Target, a bacterial Ogr/Delta-type zinc finger domain-containing protein: MLEEQTICSDDVTICPHCNQRMKKWRVPDFSTWSADYFYVCFNDSCPYFVKGWEHMEKTMQQHTSYRHHYDPSRGVCGPLPVYSKTALRGDIIEE

Starting binder, a nanobody of 125 residues: QVQLVESGGGSVQAGGSLRLSCAASGYTSRIDIFGWFRQAPGKEREGVAALLALFGFPYYADSVKGRFTVSLDNAKNTVYLQMNSLKPEDTALYYCAAADRFFPLPLKPEYYQYWGQGTQVTVSA

Predicted complex (target, then binder):
């Protein structure tokens, strides 16, 4: 089944799946990526994240999920893979 | 444009090991995921392993779990596929692939944008 929702919201900093404000997340320096940061949905109750666990287990037999993100450098939204609830949280930019 | 060049293929007896390399160059945009695919004569191309570039998180087909390991050397922009305990069923042309977006079907070839030329792996009984 295709991704049901990969479209950015009207306010790109709001997660379209749970309507919660996303957090800025610093892209690690060791990557070849041009972006300095993403906006990432860290709501553990987000339907996208919650459904992602079941989807990946069913289709890949892997205990992983994904979170919605927005990349300002490319103007695109989509899933950002994670292997746990705590993945990525070390680089959240708290404001 | 991203270019991918595979190497390391060859012939080996069952139970043997091979390490495939995929050198990536021409990065003008972000690559989110690398994948290894294979195609045996008369069969459709199938996903073998994939690796999320940013975190090094792997995905494997059930048929290779525990035997194959995918990894990335960021400094060399090179993706590896370590293949241990090889079986005759692993005989195929192996392709490296890449995409600038992750989809939650990481072993489906239709989501990958860039492809290498392939390297042959032959496993004899």

The site is largely hydrophobic. The binder's CDR2 lies against the target's Trp25, Pro81 and Tyr83, CDR3 reaches Pro79 and the helix bearing His55 and Met60, and CDR1 sits near Trp33 and Arg74. Numbering is sequential along each chain, rather than by an antibody scheme. All structures and binding changes are computed predictions, not laboratory measurements.

## Step 1: F103H

Phe103 in CDR3 only grazes the target's Glu3. Against the target, the F103H variant is predicted to perform better than the starting design, and it becomes the current lead. His103 has no lasting contact, so the benefit may be indirect: binder Leu105 now meets target His55, although binder Tyr27 leaves target Thr32.

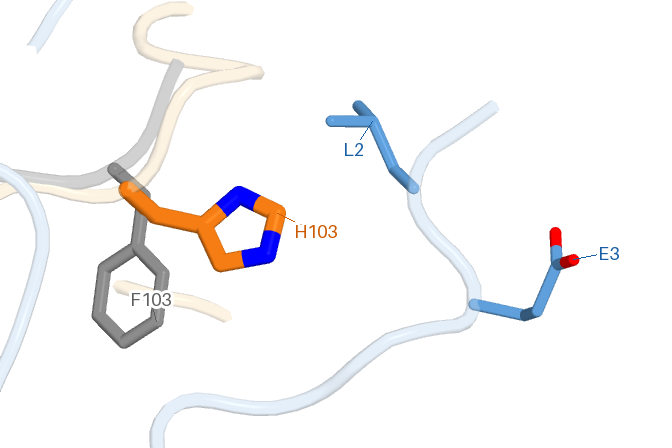
F103H near target Leu2 and Glu3, with the old side chain gray, the new one orange and target residues blue. Dashes in these pictures mark polar contacts in a single prediction; the description keeps to bonds found in a majority of the models.

## Step 2: L54Q/F102M

Leu54 in CDR2 rests against the target's Trp25 and Trp33, and Phe102 in CDR3 against its Pro79 and Pro81. Once L54Q/F102M is introduced, the predicted interaction weakens sharply. No reliable complex emerges. Polar glutamine may suit the tryptophans poorly, but either replacement could be responsible.

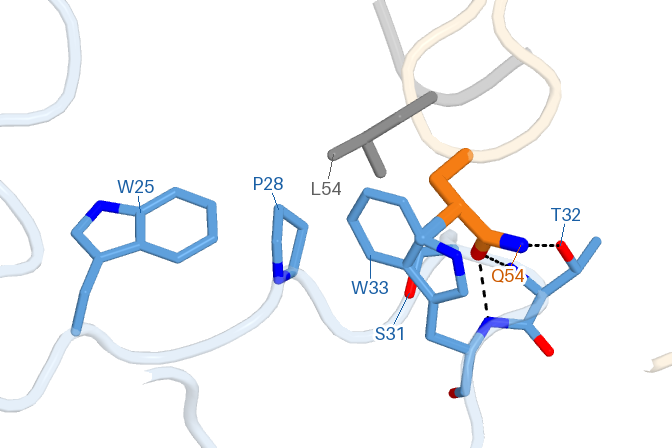
L54Q with target Trp25, Pro28 and Trp33.

## Step 3: Y59F

Tyr59 in CDR2 touches the target's Met56 and Met60. According to the prediction, the Y59F variant binds better than the current lead, which it replaces. Phe59 keeps Met56 and trades Met60 for Pro81, while binder Phe57 gains target Pro81 and Val82. Removing the hydroxyl may let these rings settle more closely in this version of the interface.

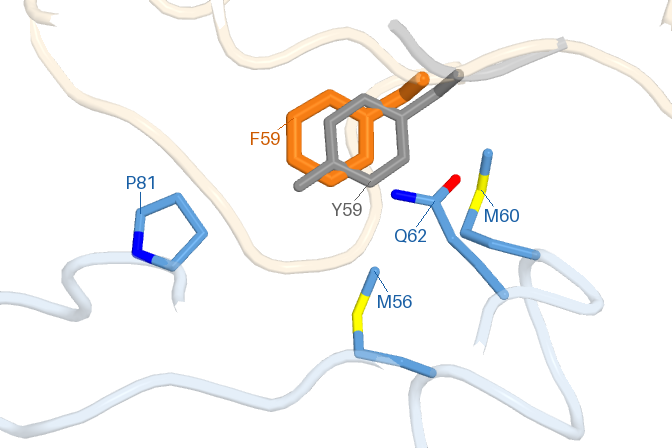
Y59F with target Met56, Met60 and Pro81.

## Step 4: R30Q/F57Y

Arg30 in CDR1 forms a salt bridge with the target's Asp71 and touches Trp33 and the like-charged Arg74. Phe57 in CDR2 contacts the target's Thr64, Pro81, Val82 and Tyr83. The R30Q/F57Y variant performs worse than the current lead in the model. Gln30 gains a backbone hydrogen bond to Arg74 but loses the salt bridge and Trp33, and Tyr57 loses Val82. Any of these losses could contribute.

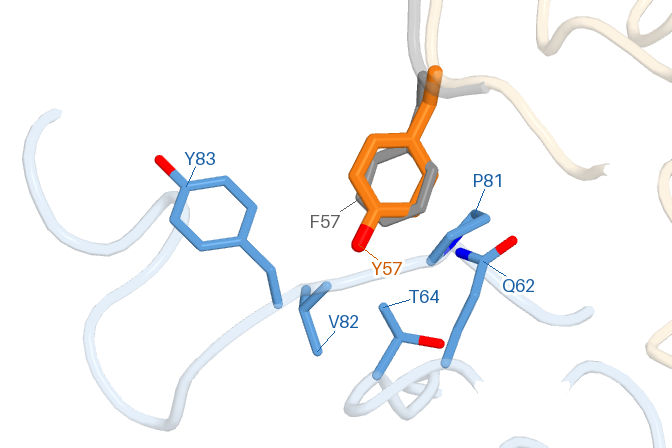
F57Y with target Thr64, Pro81, Val82 and Tyr83.

## Step 5: P104F

Pro104 in CDR3 sits against the target's His55, Tyr66 and Pro79, and its backbone hydrogen-bonds to His55. With P104F in place, the modelled interaction weakens greatly. Phe104 reaches further, to target Leu2, Gln5 and Tyr48, but the hydrogen bond disappears. The added contacts apparently cannot make up for that bond or for proline's restraint on the loop.

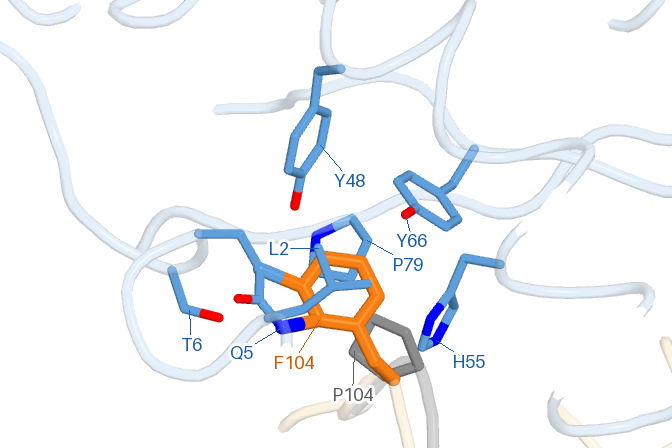
P104F with target Tyr48, His55, Tyr66 and Pro79.

## Step 6: F102L/L105D

In CDR3, Phe102 covers the target's Pro79 and Pro81, and Leu105 leans on its His55 and Thr59. The prediction has F102L/L105D binding better than the current lead, and both replacements are carried forward. Leu102 retains only Pro79, Asp105 hydrogen-bonds to His55, and binder Phe59 picks up target Met60. A carboxylate is a natural partner for histidine, though the gain cannot be assigned to either replacement alone.

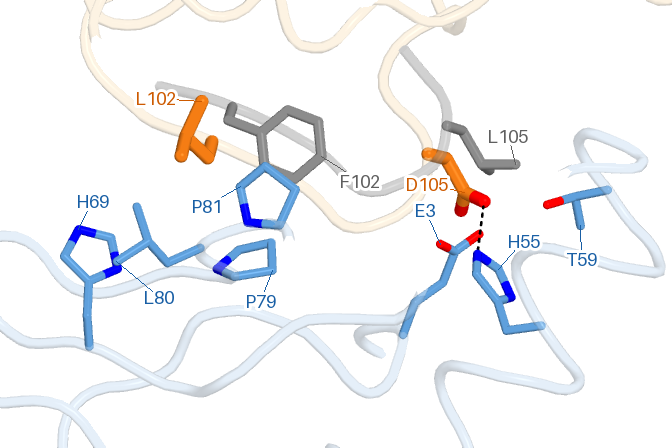
F102L/L105D with target His55, Thr59, Pro79 and Pro81.

## Step 7: P104K

Pro104 now touches the target's Tyr66 and Pro79, still with its backbone bond to His55. The P104K variant is predicted to perform on par with the current lead, so proline stays. Lys104 preserves the bond and lies along His55 and Tyr66, giving up Pro79. New contacts from binder Ile31 and Leu52 to target Trp33 may offset that loss.

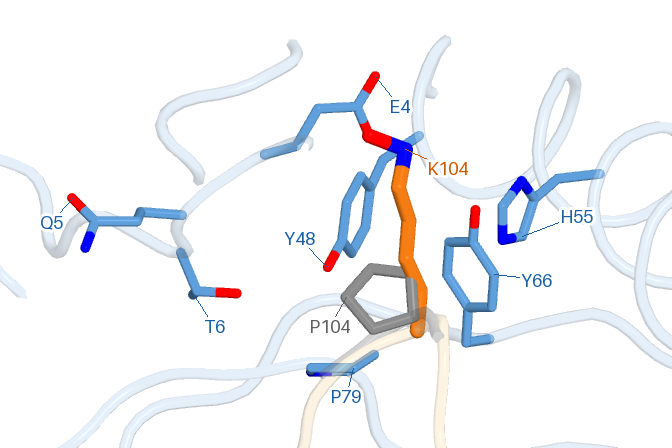
P104K with target His55, Tyr66 and Pro79.

## Step 8: I31R/F57V

Ile31 in CDR1 brushes the target's Trp33, while Phe57 spans its Thr64 and Pro81 to Tyr83. Once I31R/F57V is introduced, the computed interaction weakens severely. The model finds no dependable placement for the binder. Valine may be too short for this patch, but the added charge could also matter.

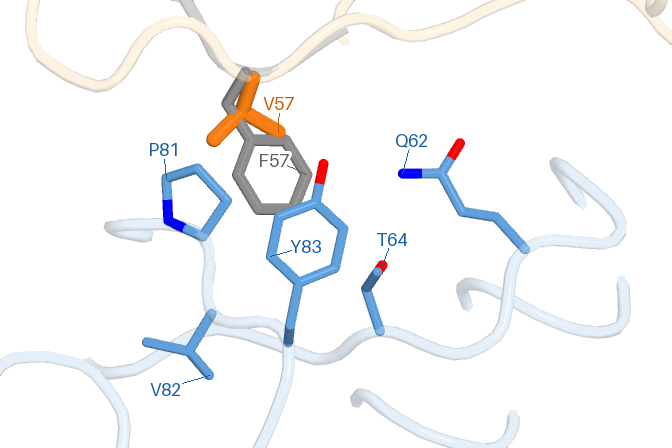
F57V laid onto the earlier design's pose, with target Thr64, Pro81, Val82 and Tyr83.

## Step 9: F55Y/F59Y

In CDR2, Phe55 contacts the target's Trp25, Leu80 and Leu88, and Phe59 its Met56, Met60 and Pro81. According to the prediction, F55Y/F59Y binds better than the current lead and takes its place. Tyr55 keeps Trp25 and Leu88, exchanges Leu80 for Pro81, and hydrogen-bonds to the Pro81 backbone. The restored Tyr59 has the same partners as Phe59. The new bond is thus a plausible source of the gain, although the pair is not separated.

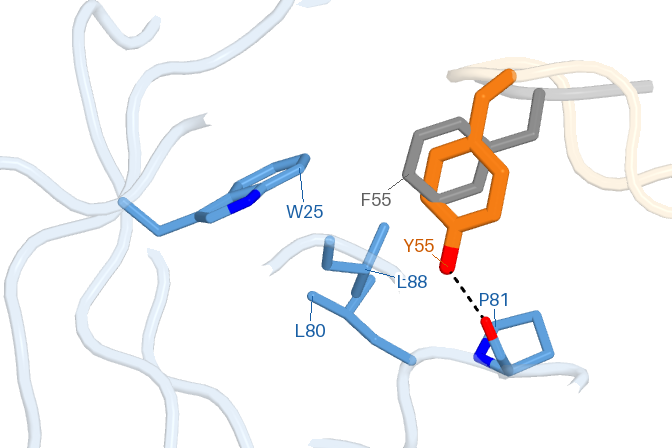
F55Y with target Trp25, Leu80, Pro81 and Leu88.

## Step 10: P104K

In the updated lead, Pro104 still bonds to the target's His55 and touches Tyr66 and Pro79. This time the P104K variant is predicted to perform far worse than the current lead. No credible complex forms in the model. The earlier contacts do not explain the contrast with step 7; tolerance for lysine seems to depend on the surrounding sequence.

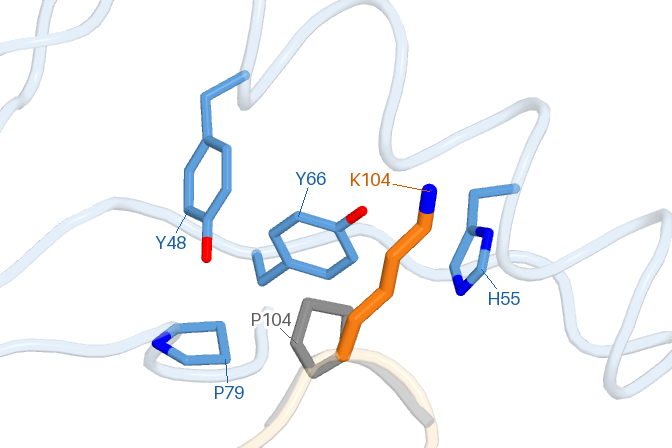
P104K laid onto the earlier design's pose, with target His55, Tyr66 and Pro79.

## Step 11: E110S

Glu110 in CDR3 makes only glancing contact with the target's Met1. After E110S, the predicted interaction persists essentially unaltered, and the replacement is not kept. Ser110 has no consistent partner, suggesting a peripheral position.

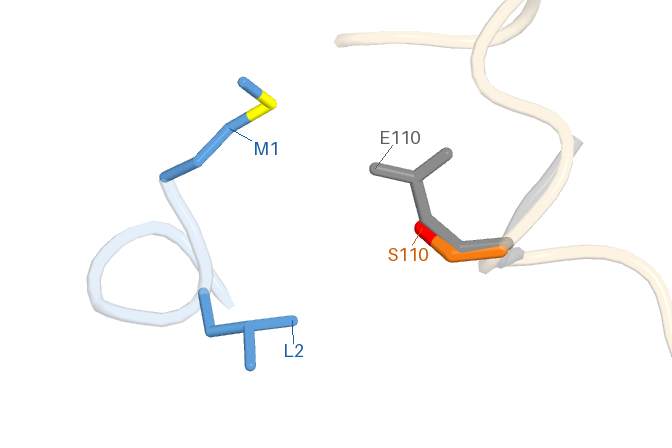
E110S near target Met1 and Leu2.

## Step 12: L54R/L102F

Leu54 nestles among the target's Trp25, Pro28 and Phe38, and Leu102 touches its Pro79. By the prediction, L54R/L102F binds worse than the current lead. Phe102 regains Pro81, but the binder shifts. Arg54 lies against target Thr32 and Trp33, near the positive Arg74, and binder Tyr55 loses Trp25 and its bond to Pro81. A charged side chain probably fits the hydrophobic pocket badly, though Phe102 may share responsibility.

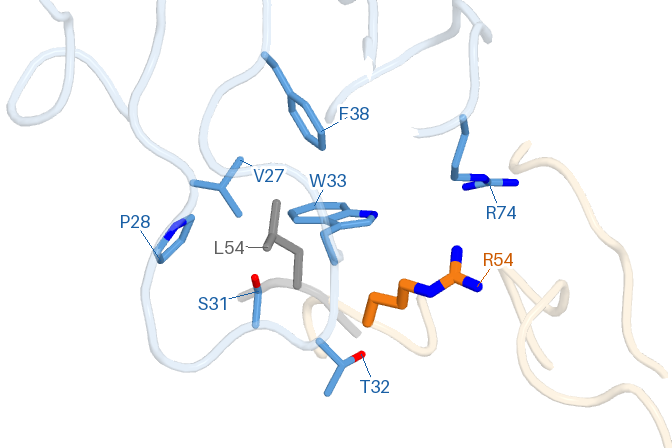
L54R with target Pro28, Thr32, Trp33, Phe38 and Arg74.

## Step 13: Y55F/L102Y

Tyr55 touches the target's Trp25, Pro81 and Leu88 and bonds to the Pro81 backbone, while Leu102 meets Pro79. The Y55F/L102Y variant performs far worse than the current lead in the model. Phe55 loses the bond and moves toward target Pro28 and Phe30. Tyr102 reaches Pro81, which binder Tyr59 gives up. The missing hydroxyl, the bulk at position 102, or both may unsettle the arrangement around Pro81.

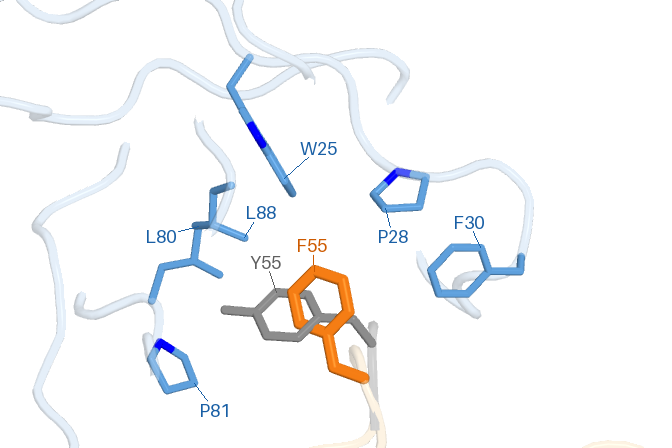
Y55F with target Trp25, Pro28, Phe30, Pro81 and Leu88.

## Step 14: F57I

Phe57 lies across the target's Thr64, Pro81, Val82 and Tyr83. Once F57I is introduced, the predicted interaction weakens drastically. The binder cannot be placed with confidence. Because this replacement stands alone, it suggests that hydrophobicity is insufficient and the flat ring matters.

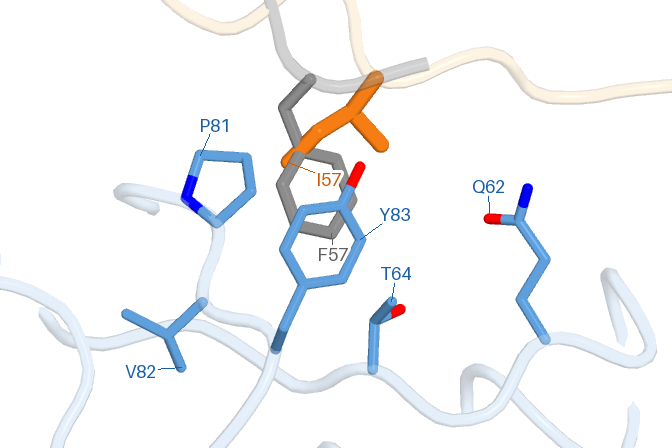
F57I with target Thr64, Pro81, Val82 and Tyr83.

## Step 15: P58T

Pro58 in CDR2 hydrogen-bonds through its backbone to the target's Gln62. According to the prediction, P58T binds much like the current lead, which is retained. Thr58 makes the same bond, so the side chain appears secondary.

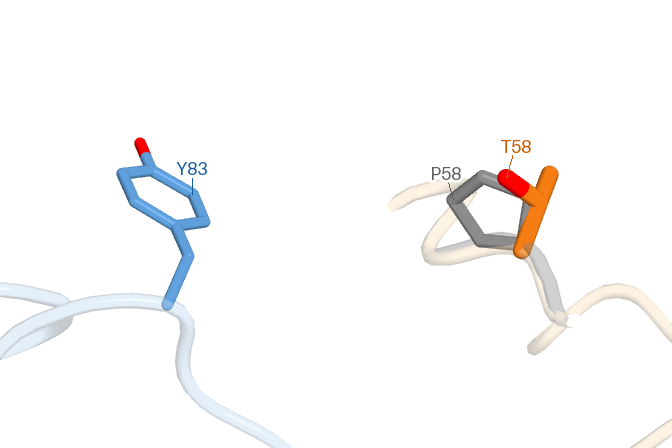
P58T near target Tyr83.

## Step 16: F57L/H103V

Phe57 covers the target's Thr64 and Pro81 to Tyr83, whereas His103 in CDR3 scarcely reaches its Pro79. The F57L/H103V variant is expected to perform far worse than the current lead. Its binding arrangement is unresolved. This agrees with a need for the ring at position 57, without excluding an effect of Val103.

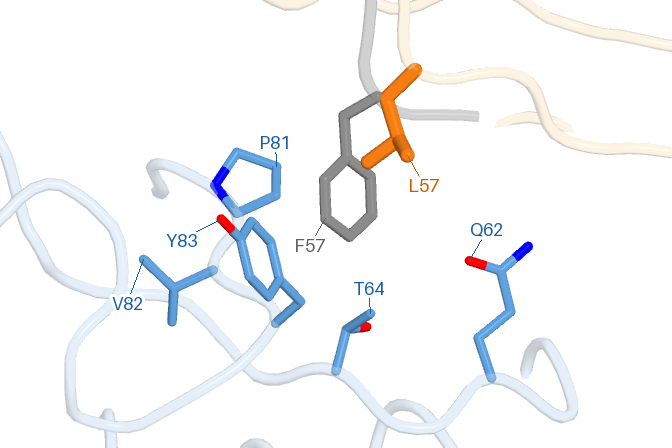
F57L with target Thr64, Pro81, Val82 and Tyr83.

## Step 17: D32L/L107Y

Asp32 in CDR1 forms a salt bridge with the target's Arg74, and Leu107 in CDR3 touches its Met60. With D32L/L107Y, the computed interaction weakens greatly. No trustworthy structure results. Leucine cannot pair with arginine's charge, and tyrosine may crowd Met60; either could account for the decline.

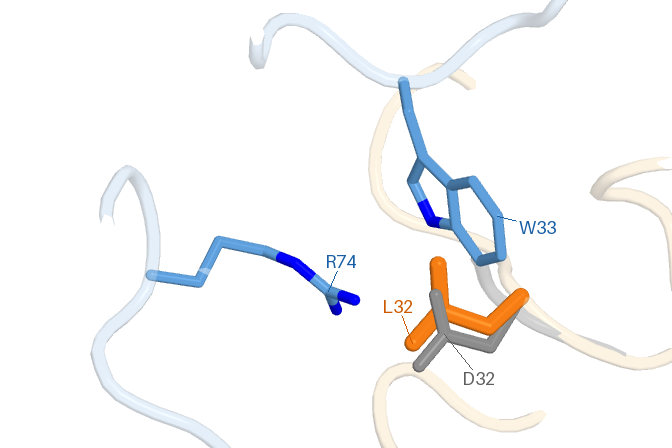
D32L laid onto the earlier design's pose, with target Trp33 and Arg74.

## Step 18: T28E/F57Y

Thr28 in CDR1 has no stable partner, and Phe57 occupies the target's Thr64, Pro81, Val82 and Tyr83 patch. The prediction has T28E/F57Y binding far worse than the current lead. The model settles on no convincing complex. Tyr57 also accompanies the decline in step 4, hinting that its hydroxyl is unwelcome, but it is never tested alone.

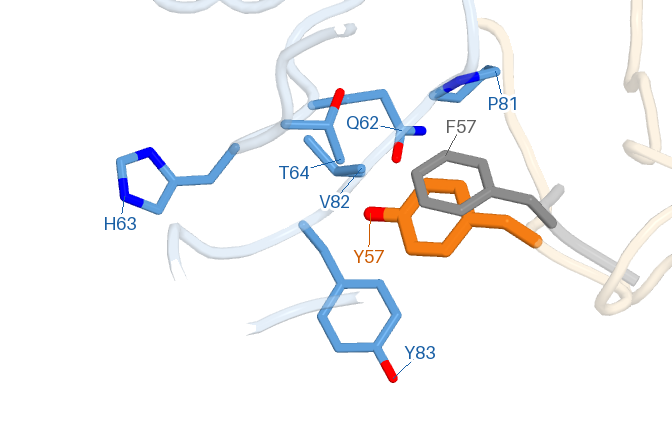
F57Y with target Gln62, Thr64, Pro81, Val82 and Tyr83.

## What the target favors

The best design is the lead from step 9, carrying F55Y/F102L/F103H/L105D. It has a confidently modelled interface and is predicted to bind far better than the start.

Final sequence: QVQLVESGGGSVQAGGSLRLSCAASGYTSRIDIFGWFRQAPGKEREGVAALLALYGFPYYADSVKGRFTVSLDNAKNTVYLQMNSLKPEDTALYYCAAADRLHPDPLKPEYYQYWGQGTQVTVSA

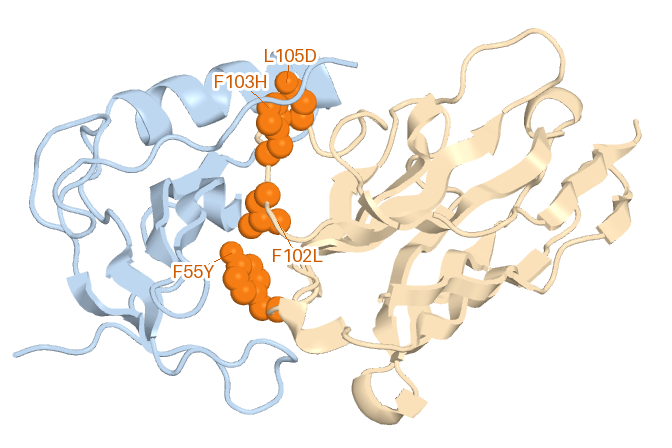
The final complex, with the target pale blue, the binder pale orange and side chains that differ from the start as orange spheres.

The predictions favor a CDR2 that surrounds the target's Pro81 with hydrophobic side chains. Binder Phe57 has the clearest support, since every variant replacing it fares worse. Tyr55 adds a hydrogen bond to the target backbone, Leu54 fills the pocket beside target Trp25, and either phenylalanine or tyrosine at position 59 can meet target Met56.

In CDR3, they favor Leu102 against target Pro79, histidine over phenylalanine at 103, and Pro104 and Asp105 bonding to target His55. Binder Asp32 opposite target Arg74 and Leu107 against target Met60 are worth preserving, although they are only tested together. Positions 58 and 110 tolerate the small polar residues tried.

The predictions discourage aliphatic side chains or tyrosine at binder position 57 and the replacement of Pro104. Less firmly, because those replacements come in pairs, they also discourage polar or charged residues at 54 and aromatic rings at 102.